# Nanobody mutations at the surface of a ZPR1 domain

The target was a ZPR1 zinc finger domain-containing protein from Candidatus Sysuiplasma superficiale.

Target sequence: MPCIACGERKMINTLTSLTLPYIGRAMQTTYVCGSCGFKHSDLIILENKGPTRFELSVESARALDSKIVRSNSGTIRIPEIGTNIEPGTASECFITNVEGVLNRISDVVSLVKMDAEQDVYERCERLLERIDRMKEGNEPFHLVVEDPYGNSAIIGKDVSVTELDENQARLLQTGETTFDISSGGPGGFMNTGPKRQ

Starting nanobody (both chains numbered sequentially, without an antibody scheme): EVQLVESGGGLVQPGGSLRLSCAASGSTFVALLAAWYRQAPGKGRELVAGISRKGKTKYADSVKGRFTISRDNAKNTLYLQMNSLRPEDTAVYYCAFQVFNLSGFALKFYWGQGTLVTVSS

Here is the predicted structure of the unmutated complex.
């Protein structure tokens, strides 16, 4: 297949087996272009049941160590701060923990703050303070991972798993950037973070 | 459709220097925020240096004075000049470009695959 970075037909595919606690066997795929060195990785959970949502209530510091397995198609959400980490076009598959997700968000907010003025600066500061409390286990929140192909997961105690219906999976596949988390349906959350249109 | 290609890693002795590059290809649409992260064995991925659209920079305390981040917007390229390297700098280094949507505060992260830097005698 042609390399998406340089167009040459020099891609080399490597497969690696993994066994993940609680979720079973997975395969990590790695493609490397022999011409330009472009590298792309993704993850497939072999025992998945199709489109899925994992939910974790993070109510103590212990839950911060729960593991996040995110394939290139996975979306990570924290409704309380209105933040979604959406799939990109480059390889983003990774294994981290809940604290690592918070660190990534706070890193980006810190960078946004560097150029921010007035209300954006103040919103960034409040958000960073809130994330600090969340990382200390002093502010409860929910972490949600959704994957239309079932290749992402949360690994940990008391993790809720839900199969997604066709409409929910379609919305994830069309690349829509934000769920409306202010809806009051079962399992819905009030958005208490920065408000946006 | 941003594609990221990292280069410049390798083996270097303590006190040496390396220059990492990260080229965005495919699209001329440049991410608003650019940064280098690193991940040492057994550690989480940490921010090393970031640079804003306006050229303001931020560095981890452990690399201040030794590392310099820069960007060339005409070439869609991010650089990290690493001087006075120490064994503690051994890690996989990742470039990141972020595009954000202010209306929902939604962020997309574009990562490279990483380039290994090994500092040892």
């Amino acid at each position: 297949m042609p390399c998406i970075a340089c167009g040459e037909r020099k891609m080399i595919n490597t497969l690696t087996s993994l066994t993940l606690p609680y979720i079973g066997r997975a395969m990590q795929t790695t493609y490397v272009c022999g011409s330009c060195g472009f590298k792309h990785s993704d993850l497939i959970i072999l025992e998945n049941k199709g489109p899925t949502r994992f939910e974790l209530s993070v109510e103590s510091a212990r839950a911060l160590d729960s593991k996040i397995v995110r394939s290139n198609s996975g979306t990570i959400r924290i409704p309380e701060i209105g933040t979604n980490i959406e799939p990109g076009t480059a390889s983003e598959c990774f294994i981290t923990n809940v604290e690592g997700v918070l660190n990534r968000i706070s890193d980006v907010v810190s960078l946004v703050k560097m150029d921010a003025e007035q209300d954006v600066y103040e919103r960034c500061e409040r958000l960073l303070e809130r994330i600090d409390r969340m990382k200390e286990g002093n502010e409860p929140f929910h972490l949600v991972v959704e994957d239309p192909y079932g290749n992402s997961a949360i690994i940990g105690k008391d993790v809720s798993v839900t199969e997604l219906d066709e409409n929910q999976a379609r919305l994830l596949q069309t690349g829509e950037t934000t769920f409306d988390i202010s809806s009051g349906g079962p399992g819905g959350f009030m958005n208490t973070g920065p408000k946006r249109q | 459709e941003v594609q990221l290609v990292e280069s410049g890693g390798g083996l270097v002795q303590p006190g040496g220097s390396l220059r990492l590059s990260c080229a965005a290809s495919g699209s001329t649409f440049v991410a608003l925020l650019a940064a280098w992260y690193r991940q040492a064995p057994g550690k989480g991925r940490e921010l090393v240096a970031g640079i804003s659209r306006k050229g303001k920079t931020k560095y981890a305390d452990s690399v201040k004075g030794r590392f310099t981040i820069s960007r060339d917007n005409a070439k869609n390229t991010l650089y990290l000049q690493m001087n006075s390297l120490r064994p503690e700098d051994t890690a996989v280094y990742y470039c990141a470009f972020q595009v954000f949507n202010l209306s929902g505060f939604a962020l997309k992260f574009y990562w490279g695959q990483g380039t290994l830097v090994t500092v040892s005698s």

All structures and binding outcomes here were computed, not measured.

## CDR2 and CDR3 along the target's helix and strand

The first candidate combined K58R in CDR2 with L102Y, A106G and Y110L in CDR3. Lys58 had packed against target Met114, while Leu102 had grazed target Arg123, Ala106 target Asn84 and Glu86, and Tyr110 target Thr89. The binder bearing these mutations was predicted to underperform the starting design, which remained the working design. It could not be placed on the target with confidence, and no single mutation could be blamed.

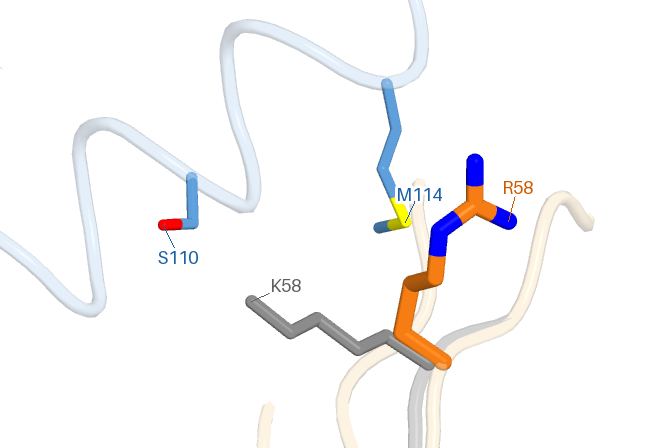
K58R near target Ser110 and Met114, overlaid on the earlier pose, with the old side chain gray, the new one orange and target residues blue. Throughout, dashed lines are the polar contacts of just the one model drawn; a bond that most other predictions lack is treated as absent in the text.

Q98I changed a CDR3 glutamine that rested on Val108 in the target's helix. With Q98I in place, the target was predicted to be engaged far better, and this became the working design. Ile98 packed on the same valine, and the pose shifted. Isoleucine probably suited this nonpolar surface because, unlike glutamine, it has no amide that needs hydrogen-bond partners when buried.

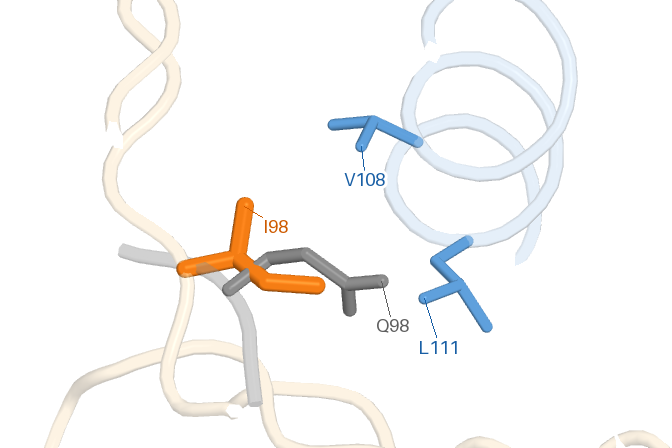
Q98I beside target Val108 and Leu111.

K108R replaced a CDR3 lysine lying against the target's loop residues Pro87 and Gly88. The variant's modelled interaction kept about the same strength, and the mutation was not retained. In a shifted pose, Arg108 preserved that packing, formed a salt bridge with target Glu86 and hydrogen-bonded to the Pro87 backbone. Competition from water may have made these polar bonds worth little.

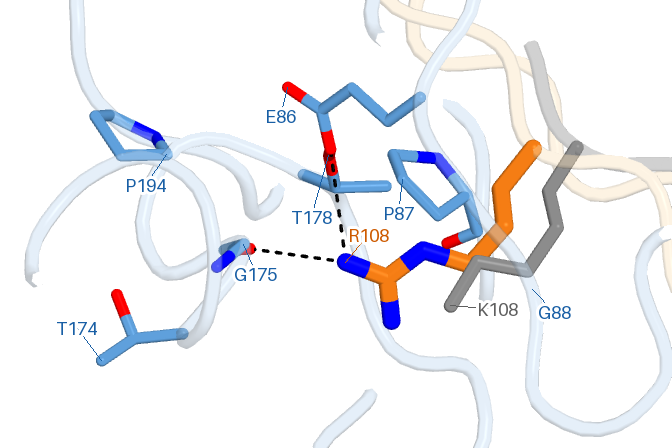
K108R with target Glu86, Pro87 and Gly88.

The next candidate carried V99T, F100M, F105N and A106E, all in CDR3. Val99 had no steady contact, Phe100 packed on target Val108 and Val112, Phe105 shared a backbone hydrogen bond with target Asn84, and Ala106 brushed target Asn84 and Glu86. Grafting the set onto the working design greatly loosened its predicted grip, so it was discarded. No reliable pose emerged. Losing aromatic packing or putting a negative charge near target Glu86 could have hurt, but neither was tested alone.

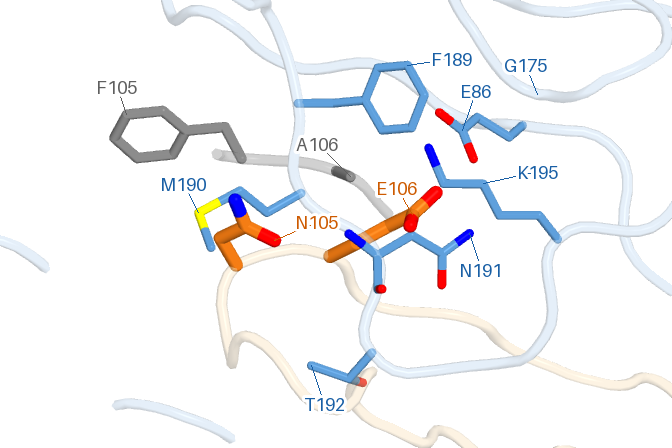
F105N and A106E overlaid on the earlier pose, with target residues including Glu86, Phe189 and Met190.

F109S removed a CDR3 aromatic ring that packed on the target's strand at Ile85 and its helix at Val108. The binder bearing F109S was predicted to underperform the working design and was dropped. Ser109 only skimmed target Gly88, and the pose moved, bringing binder Asn101 and Ala106 against target Thr178. Those contacts apparently could not replace a large hydrophobic side chain bridging strand and helix.

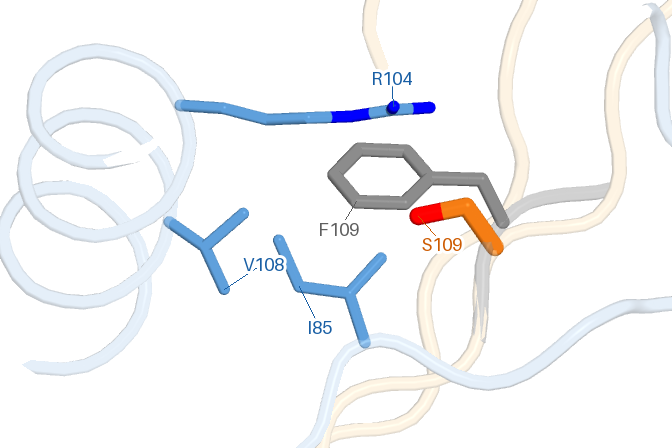
F109S with target Ile85, Arg104 and Val108.

L107I altered a CDR3 leucine that packed on target Ile85, Ile105 and Val108 while its backbone hydrogen-bonded to those of target Asn84 and Glu86. With L107I in place, computed engagement improved, giving a new working design. Ile107 kept the backbone bonds and packed on target Thr83, Ile105 and Val108. The pose shifted, and framework Trp111 met target Arg104. Isoleucine branches at its beta carbon and favors extended backbones, which may have steadied the pairing with the target's strand.

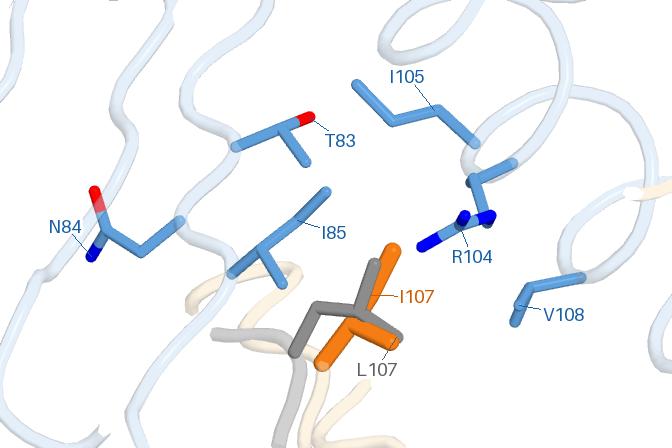
L107I among target Thr83, Asn84, Ile85, Ile105 and Val108.

Another candidate joined K56N in CDR2 to G104T, F105G and K108R in CDR3. Lys56 had packed on target Met114 and hydrogen-bonded to its backbone. Gly104 had grazed target Gly82, Phe105 had packed on target Thr83, and Lys108 now lay against target Glu86. The variant's interaction gained predicted strength, and all four mutations entered the working design.

Asn56 kept the Met114 contacts and added a hydrogen bond to target Asp115. Thr104 made only glancing contacts, while Gly105 formed a backbone hydrogen bond with target Asn84. Arg108 made a salt bridge to target Glu86 and a hydrogen bond to the backbone of target Glu176, although Trp111 lost its packing on target Arg104. The credit belonged to the combination, since K108R alone had made little difference earlier.

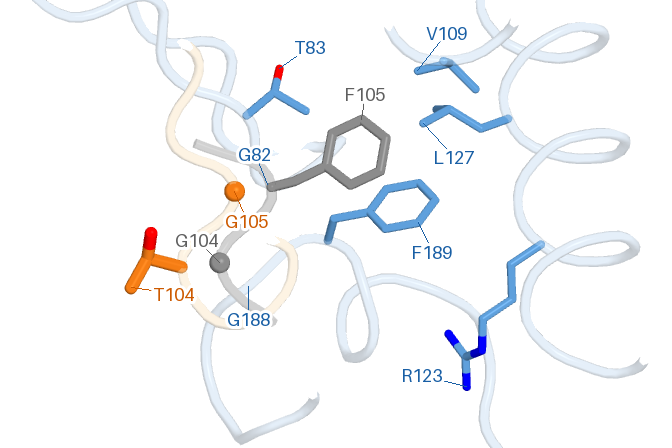
F105G and G104T with target residues including Gly82, Thr83, Gly188 and Phe189.

## Binder position 105 at the strand edge

G105S added a small side chain to the CDR3 glycine whose backbone bonded to target Asn84. Grafting it onto the working design loosened the predicted grip, so glycine stayed. Ser105 retained the backbone bond, and binder Ile107 regained packing on target Thr83, so the contacts did not explain the decline. The loop may have preferred backbone angles that glycine adopts most easily.

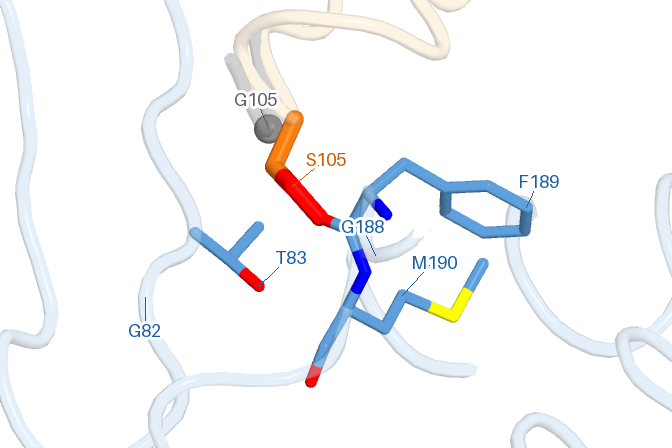
G105S with target Gly82, Thr83, Gly188, Phe189 and Met190.

G105N put a larger polar residue in place of that same glycine, the partner of target Asn84. The binder bearing G105N underperformed the working design in the predictions and was set aside. Asn105 lost the backbone bond and merely brushed target Gly82, Thr83 and Asn84. The pose shifted, and binder Tyr110 left target Thr89. Both substitutions fitted a preference for glycine in this version of the loop, although phenylalanine had made the Asn84 bond in an earlier one.

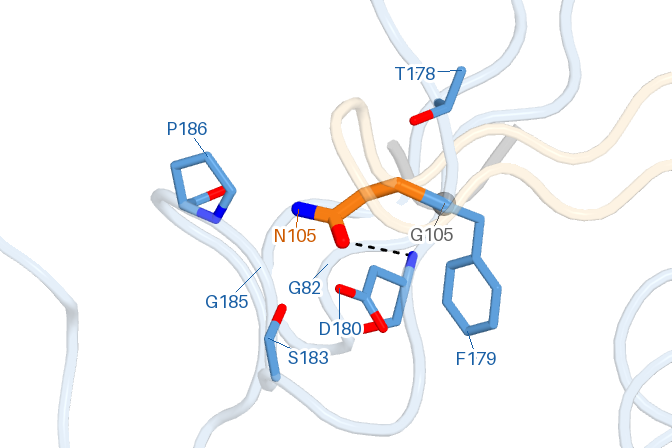
G105N with target residues including Gly82, Thr178 and Phe179.

## CDR1

V30S changed a CDR1 valine with no steady target contact. With V30S in place, the target was predicted to be engaged about as well as before, and the working design stood. Ser30 found no lasting partner either, which probably explained why polarity mattered so little here.

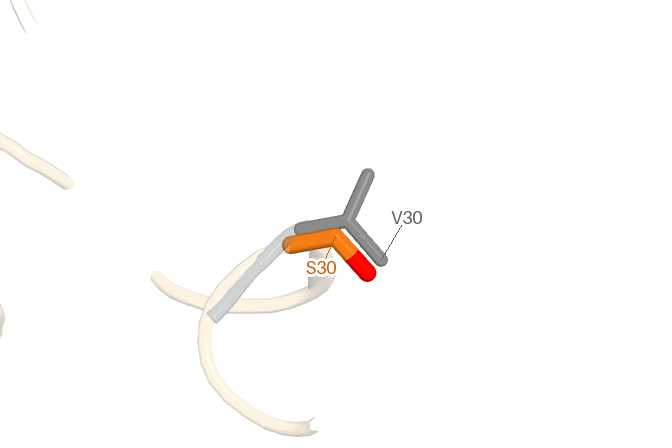
V30S with the old binder overlaid on the new pose and no target residue near enough to draw.

T28N changed another CDR1 residue lacking a persistent contact. The variant's interaction roughly kept its computed strength, and the mutation was not adopted. Asn28 likewise made no steady contact, suggesting that this position contributed little directly.

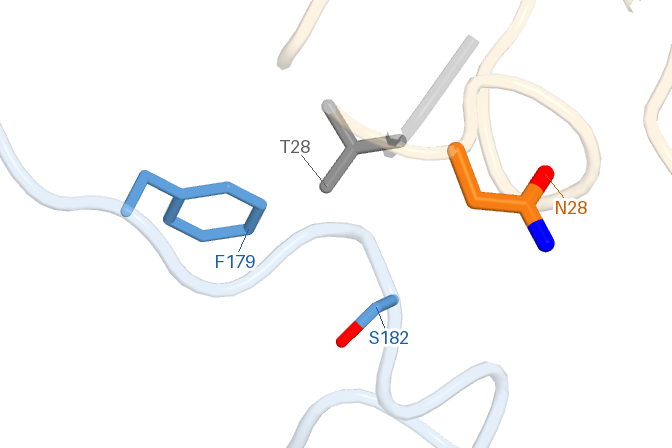
T28N with target Phe179 and Ser182.

## CDR2 at the end of the helix

N56V replaced the asparagine that packed on target Met114 and hydrogen-bonded to its backbone and to target Asp115. Grafting N56V onto the working design left its predicted grip about unchanged, and Asn56 stayed. Val56 packed on both residues, but its side chain could not hydrogen-bond. Binder Arg53 and Lys54 also lost their backbone bonds to Asp115, and binder Lys58 came off Met114. Nonpolar packing may have compensated, or these bonds may have added little.

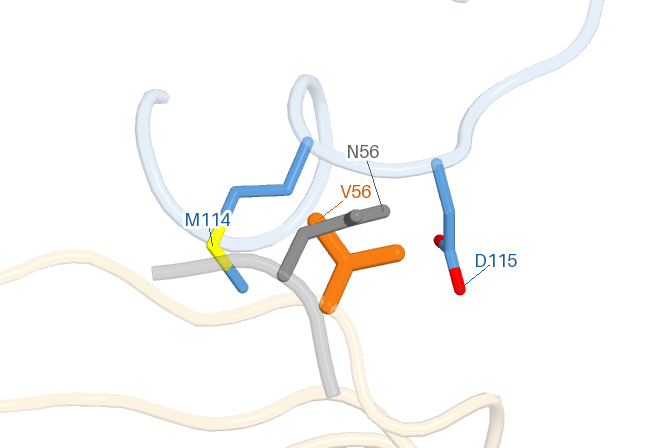
N56V beside target Met114 and Asp115.

## The CDR3 tip and the target's glycine-rich tail

L102M exchanged a CDR3 leucine that packed on target Phe189. The binder bearing L102M was predicted to perform like the working design, which was kept. Met102 reached target Val112, Val120 and Met190 as well as Phe189. The cost of ordering a more flexible side chain may have offset this broader contact.

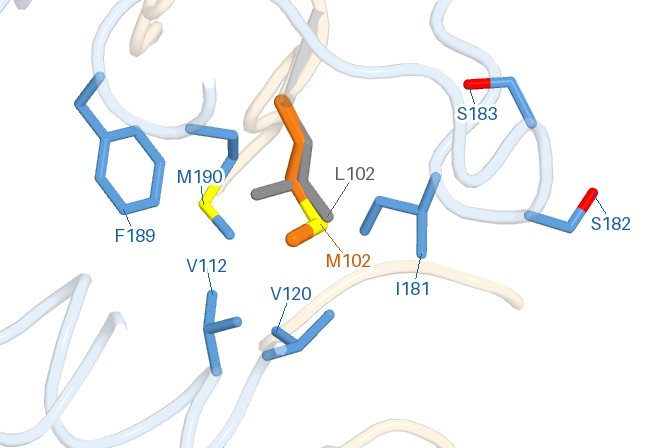
L102M among target Val112, Val120, Phe189 and Met190.

S103V replaced a CDR3 serine whose backbone hydrogen-bonded to that of target Gly188. With S103V in place, modelled engagement was about as good, and the mutation was not carried forward. Val103 lacked the bond and only grazed target Gly188, Phe189 and Asn191. A bond to such a glycine-rich, probably mobile segment may have been worth little.

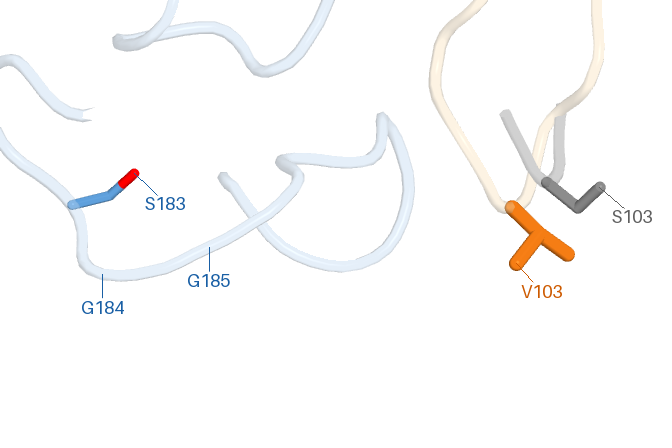
S103V with target Ser183, Gly184 and Gly185.

S103Q put a longer polar side chain on the same backbone partner of target Gly188. The variant's interaction held roughly the same predicted strength, so Ser103 remained. Gln103 also lacked the bond, lightly touching the target from Gly187 to Met190. Like valine, it suggested that the bond was dispensable.

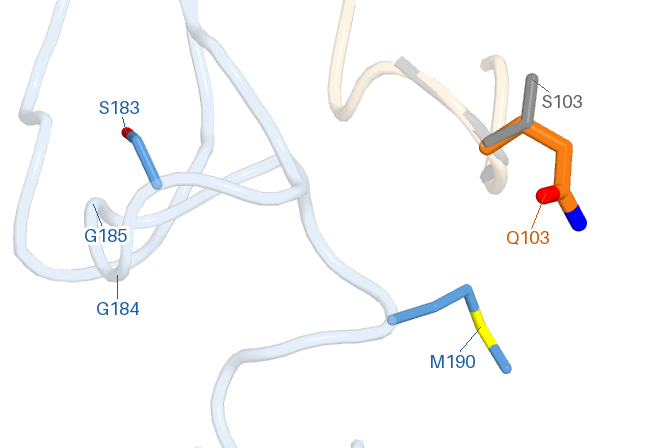
S103Q with target Ser183, Gly184, Gly185 and Met190.

## The whole interface

The best design carried K56N, Q98I, G104T, F105G, L107I and K108R. It was predicted to bind far better than the starting nanobody, with a confidently modelled interface.

Final sequence: EVQLVESGGGLVQPGGSLRLSCAASGSTFVALLAAWYRQAPGKGRELVAGISRKGNTKYADSVKGRFTISRDNAKNTLYLQMNSLRPEDTAVYYCAFIVFNLSTGAIRFYWGQGTLVTVSS

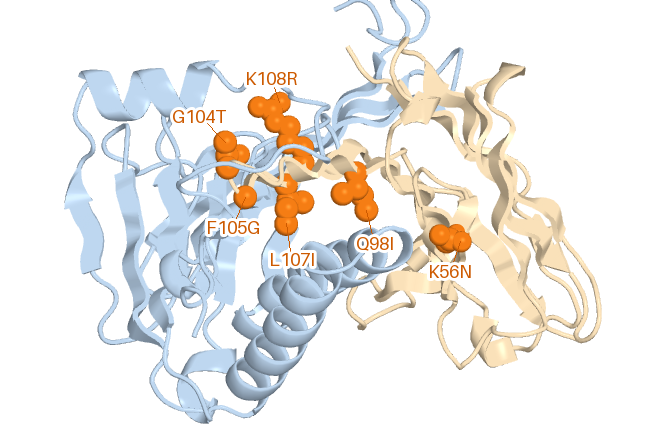
The final complex, with the target pale blue, the binder pale orange and side chains differing from the start as orange spheres.

The predictions favored a hydrophobic CDR3 surface centered on target Val108. Binder position 98 did much better with isoleucine than glutamine, and position 109 did better with phenylalanine than serine, reaching target Ile85. Position 107 preferred isoleucine to leucine, its backbone pairing with target Asn84 and Glu86. Binder Phe100 also covered this patch but was never varied alone.

Around that core, the models favored glycine at binder position 105. Arg108 complemented target Glu86, though it brought no clear gain alone. CDR2 met target Met114 and Asp115, with either asparagine or valine acceptable at binder position 56. Binder positions 28, 30, 102 and 103 tolerated the single substitutions tried.

The predictions argued against small or polar residues in the hydrophobic core, against serine or asparagine at binder position 105, and against assuming that extra contacts would mean tighter binding.